Interviewer: The target is a Toll/interleukin-1 receptor domain-containing protein from Bacteroidota.

Target sequence: MPGKLKIFLSYSHEDEAMKVKLDRNLVGLRQGGKIDVWQDRMIMAGDVWDDEIKNAIATADIILLLISVDFNNSKYIWENELKVALERHANKTARVIPVILRTCDWTDMPYAKLQALPTGAKPISSFDDADVAYTDVARGIRAVVDYMLSQ

Starting minibinder: QNDEELRERLKDIAEIFVSFFLKHNPSFKTPEKLKKIKSLVDSVIDEFVKKGSAKGFLDVLFDKLEKFIKKQ

Here is the predicted structure of the unmutated complex.
Amino acid sequence: MPGKLKIFLSYSHEDEAMKVKLDRNLVGLRQGGKIDVWQDRMIMAGDVWDDEIKNAIATADIILLLISVDFNNSKYIWENELKVALERHANKTARVIPVILRTCDWTDMPYAKLQALPTGAKPISSFDDADVAYTDVARGIRAVVDYMLSQ
Amino acid sequence: QNDEELRERLKDIAEIFVSFFLKHNPSFKTPEKLKKIKSLVDSVIDEFVKKGSAKGFLDVLFDKLEKFIKKQ
């Protein structure tokens, strides 16, 4: 049934404030009826949401990876959520988009292979005006959503 | 999709995943161990190209990498 895409947000709890700002910038897409956003609100360190989290990642159309040093150091994300996201990307069953929140230790990571946001994979924290950064990310997500819905 | 397209995609996600693996296993960043890891990755890629699907690729790769660690 076309008309809405499911978006899953994978992020470290340390980045909750930046995730909230990103989510606010997606409100136009939600109010336009184009997306439903699934957020990982209840994951605690060491907890496993086997069935609910696995189903959300397995059925999402778009998976946003909110990249930071804390995301990259989360063994839970790496061992569980990232594996599924990357496999679905390789199978072309989901679109995986890294969103670079903060400059991180993984500067040599091949983010270009996943076509990261903001534009040029510039970290949101590196913008002089954070509103410009979040607007750029939201435009990038809208472009992907519009493309996927036109298929 | 042809086998070359899938092989390229498997290489891409393997590079990302191995980067995380080495971050959490830094003693394996030596040239000798990196060569062995590359050979192991290439072997798993070949297996999954024959399958025509990436499903389970990183689980198999992770299991083989962990076994490699335990033997060292």

Designer: All structures and outcomes here are predictions, with no experiment behind them.

Interviewer: What does the first step, I16M in binder helix 1, do?

Designer: It brings a large predicted loss. I16 rests against the target's L86, P110 and L114, while the methionine version has no reliable placement. That greasy patch may prefer a compact, branched side chain.

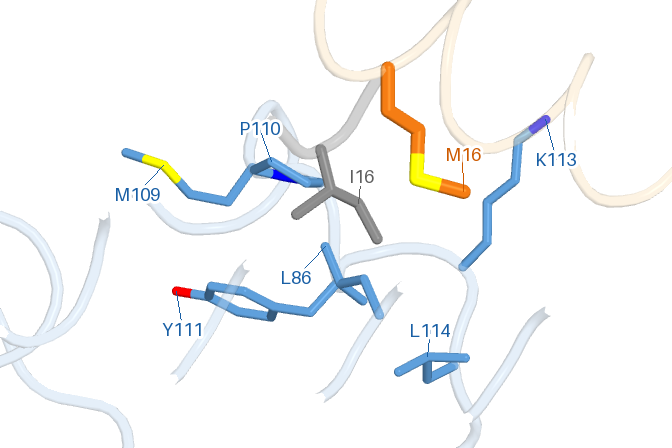
I16M beside target L86, P110 and L114, with the old side chain gray, the new one orange and target residues blue. Each close-up shows one of several predicted models, with close polar atoms joined by dashes; the text counts only contacts that most of the models share.

Interviewer: And K23A, further along that helix?

Designer: A large predicted gain, making this the reference. K23 pairs with target D105 and leans on W106; alanine only grazes M109. Binder R9 also picks up target H89. Perhaps a small residue lets the helix settle better.

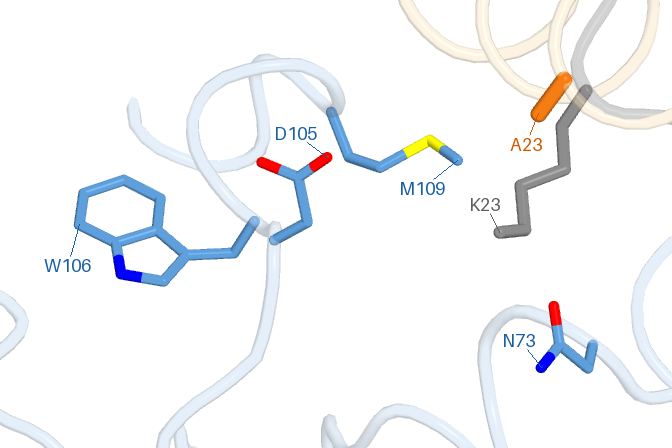
K23A with target D105, W106 and M109.

Interviewer: What about L34I in helix 2 with K55D in the loop before helix 3?

Designer: The pair is computed to be favorable and becomes the reference. Neither residue at 34 keeps a target contact. K55 only brushes target E87 and N91, whereas aspartate hydrogen-bonds to N91. That bond may help, but the edits aren't separated.

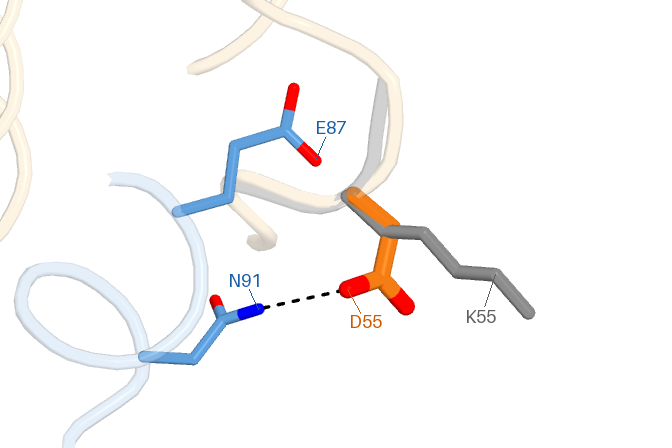
K55D with target E87 and N91.

Interviewer: D12E with S19A, both in helix 1?

Designer: The predicted effect is strongly negative. The longer glutamate hydrogen-bonds to target H89 but gives up aspartate's salt bridge to K113. Position 19 touches target M109 either way. I suspect the lost bridge, though either edit could be responsible.

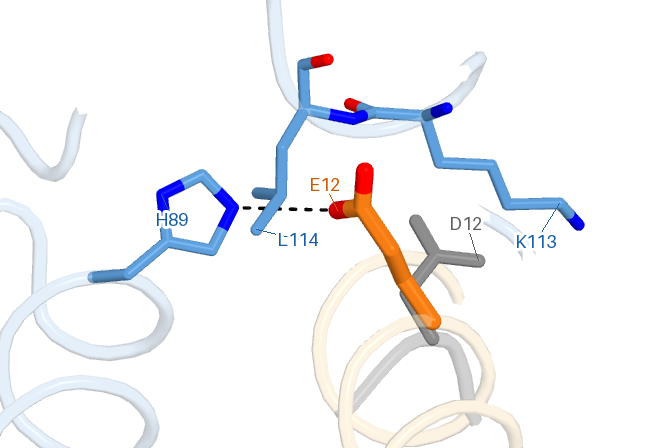
D12E with target H89 and K113.

Interviewer: F20V and H24R, late in helix 1?

Designer: A predicted gain, and both carry forward. F20 spreads over a broad, largely aromatic target patch; valine keeps just N72 and W78. H24 bonds to the target's N72 backbone and touches N73 and W78, while arginine lies along N73 and K75. Binder I16 gains target Y111, and F17 a backbone hydrogen bond to W78, so the pair may seat the helix better.

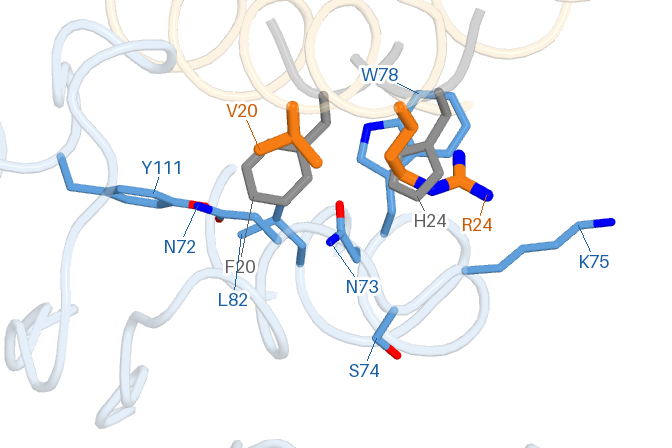
F20V and H24R with target N72, N73, K75 and W78.

Interviewer: How does L65E in helix 3 fare?

Designer: It is computed to be highly unfavorable. Leucine just skims target W78, and glutamate has no lasting contact. Binder R9 loosens its hold on target H89 and A90, and F17 loses its bond to W78. The damage seems indirect, and its cause is unclear.

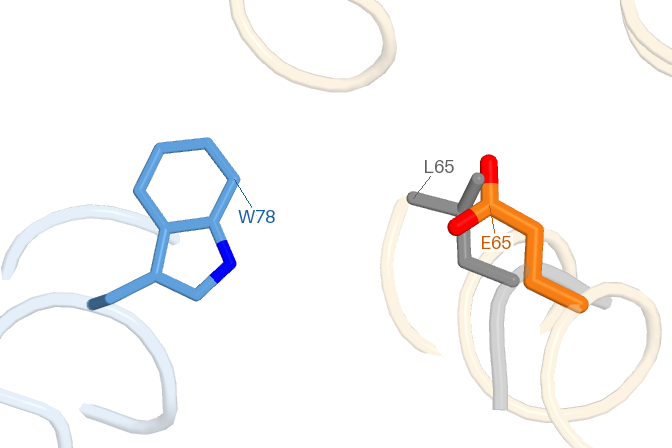
L65E with target W78.

Interviewer: And L58I, early in helix 3?

Designer: A predicted loss. Both residues sit against target K83, L86 and E87, with a backbone bond to E87. Yet binder D12 loses its bridge to K113, and F17 its W78 bond and K83 contact. Branching nearer the backbone may nudge the neighboring helix.

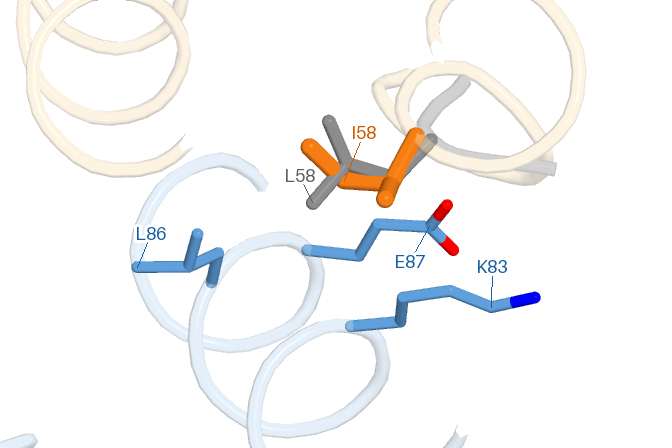
L58I with target K83, L86 and E87.

Interviewer: Suppose L58I comes with I13A in helix 1?

Designer: The predicted effect is negative. I13 lies against target L86 and A90, which alanine hardly reaches. Position 58 keeps its partners, but the binder shifts, parting R9 from target H89 and breaking D12's bridge. L58I already costs something alone, so I can't blame alanine.

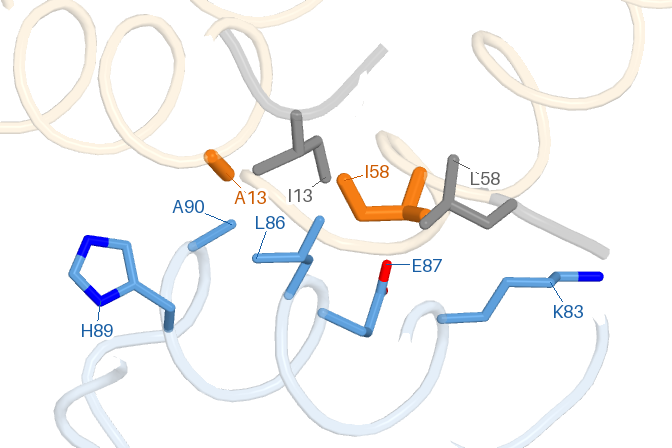
L58I and I13A with target K83, L86, E87 and A90.

Interviewer: What happens with E15I in helix 1?

Designer: There is a large predicted loss. Glutamate touches target P110 and pairs with K113; isoleucine meets Y111 instead as the binder moves. D12's bridge and I16's contact with P110 also go. A hydrophobic residue here may draw the helix out of place.

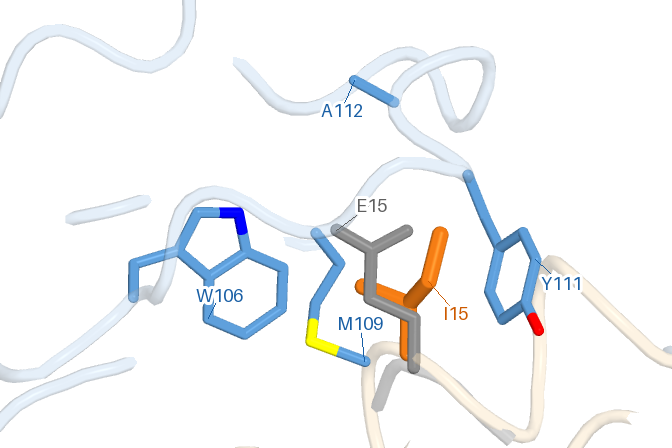
E15I with target M109 and Y111, the old binder laid onto the new pose.

Interviewer: F57W, at the start of helix 3?

Designer: It is computed to be very unfavorable. F57 bonds to target E87 through its backbone, and with tryptophan the complex can't be placed with confidence. The bigger ring might disturb the binder's own packing.

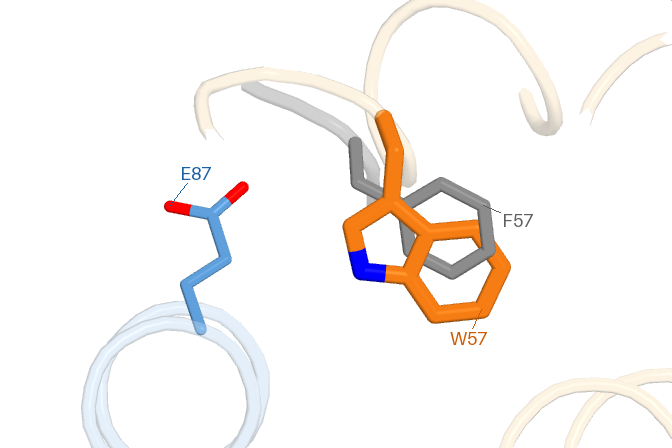
F57W with target E87.

Interviewer: R9S in helix 1, together with L58I?

Designer: A large predicted loss. R9 hydrogen-bonds to the target backbone at H89 and A90 and lies against both, plus K92. Serine only touches A90, and binder E5 loses its bridge to K92. Position 58 keeps its contacts. This falls further than L58I alone, suggesting arginine's reach matters.

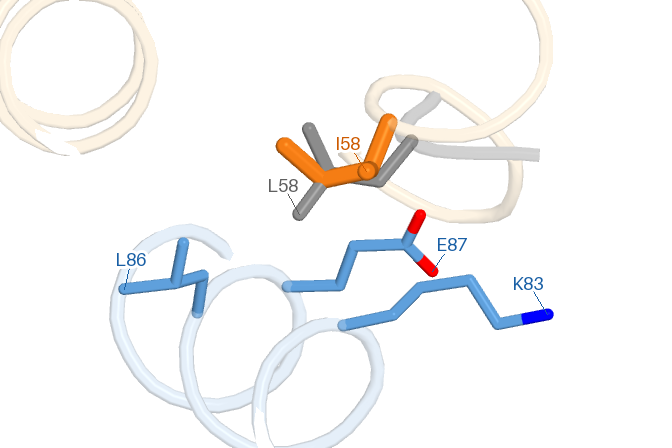
L58I with target K83, L86 and E87.

Interviewer: And I13A by itself?

Designer: The prediction is essentially unchanged, so the reference stays. Alanine keeps target L86 and lets go of A90, while binder A54 and F57 lose contacts with E87. Isoleucine's bulk appears dispensable.

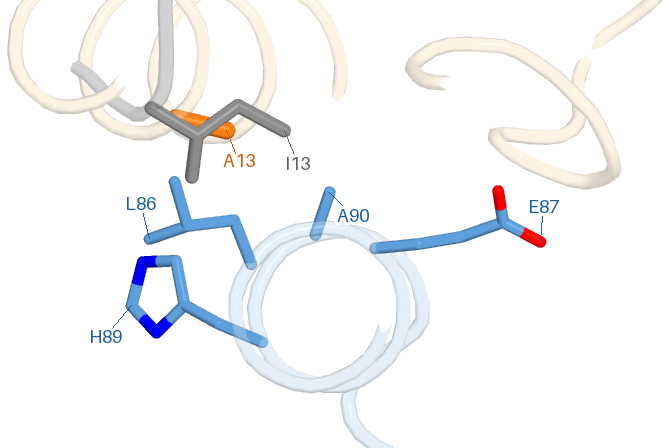
I13A with target L86, E87 and A90.

Interviewer: D55K in the loop, with L58V?

Designer: The predicted effect is negative. Lysine removes an acid near target E87, but bonds to N91 through the backbone, replacing aspartate's interaction. Valine keeps leucine's partners, though it branches early like isoleucine. Both edits are plausible causes.

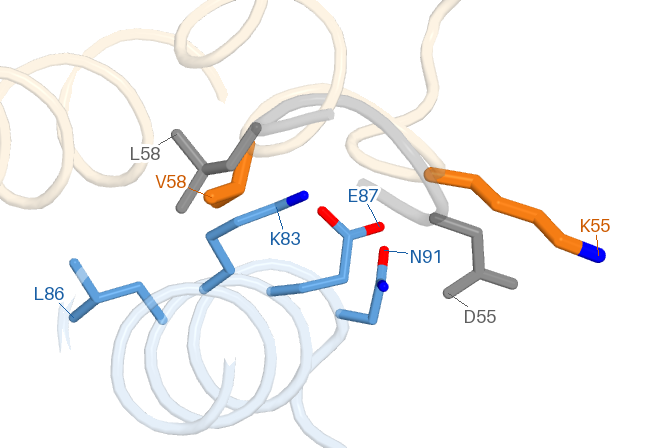
D55K and L58V with target K83, L86, E87 and N91.

Interviewer: What about F17Y in helix 1 with L65D in helix 3?

Designer: They are computed to be about neutral, and aren't kept. Tyrosine retains phenylalanine's contacts with target W78 and K83, adds L82 and L86, and makes another hydrogen bond, to W78's backbone. Aspartate loses leucine's faint touch on W78. Tyrosine could be offsetting a cost, or aspartate may be tolerated where glutamate isn't.

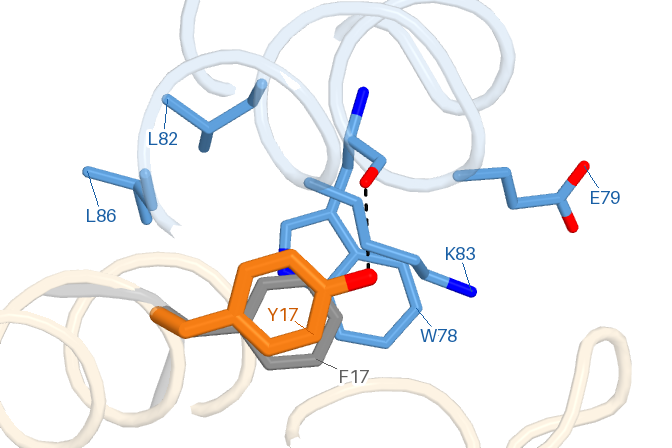
F17Y with target W78, L82, K83 and L86.

Interviewer: R9S with F17L, both in helix 1?

Designer: The predicted effect is strongly negative. Serine again touches only target A90. Leucine keeps W78 but loses the bond to it and the K83 contact, and D12's bridge breaks. Both of the steps containing R9S fare poorly, though F17L may contribute here.

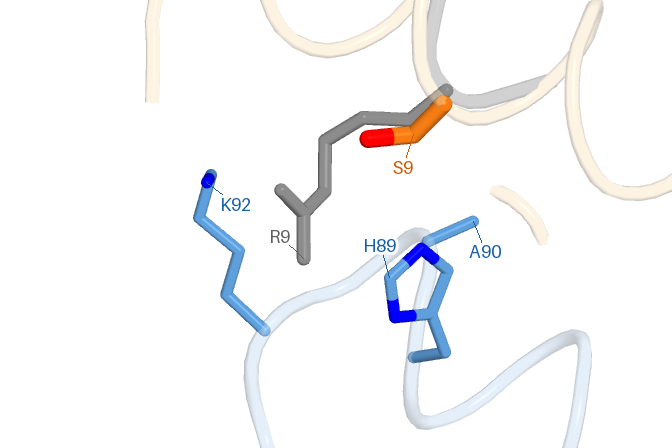
R9S with target H89, A90 and K92.

Interviewer: And E15N in helix 1?

Designer: There is no real predicted change, and the reference stands. Asparagine gives up target P110 and the K113 bridge without finding a new partner. That bridge looks optional, so isoleucine's trouble probably comes from what it introduces.

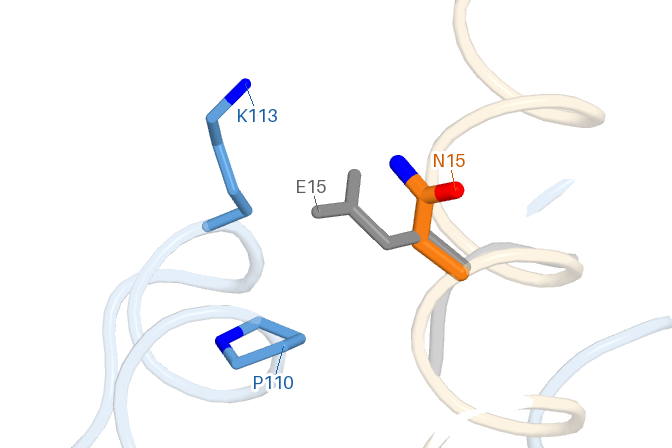
E15N with target P110 and K113.

Interviewer: Which design comes out best overall?

Designer: The one with K23A, L34I, K55D, F20V and H24R, a large predicted gain over the start, with a confidently modelled interface.

Final sequence: QNDEELRERLKDIAEIFVSVFLARNPSFKTPEKIKKIKSLVDSVIDEFVKKGSADGFLDVLFDKLEKFIKKQ

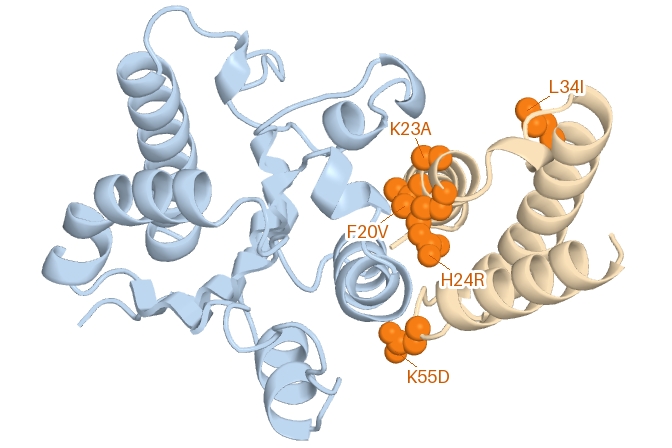
The final complex, with the target pale blue, the binder pale orange and side chains that differ from the start as orange spheres.

Interviewer: So what does this target want from a binder?

Designer: The predictions favor hydrophobic side chains of particular shapes: isoleucine at binder 16 against target L86, P110 and L114, an aromatic at 17 against W78 and K83, and leucine at 58 against K83, L86 and E87. Small alanine suits 23, near target W106, and valine at 20 works alongside arginine at 24.

Polar contacts appear to anchor that core: binder R9 to the target backbone at H89 and A90, D12 to K113, and the stretch from 54 to 58 to E87 and N91, with aspartate favored at 55 on joint evidence only. Position 13 can shrink, and 15 can lose its charge while staying polar.

The predictions argue against methionine at 16, isoleucine at 15 or 58, tryptophan at 57 and glutamate at 65, and probably against shortening R9 or lengthening D12.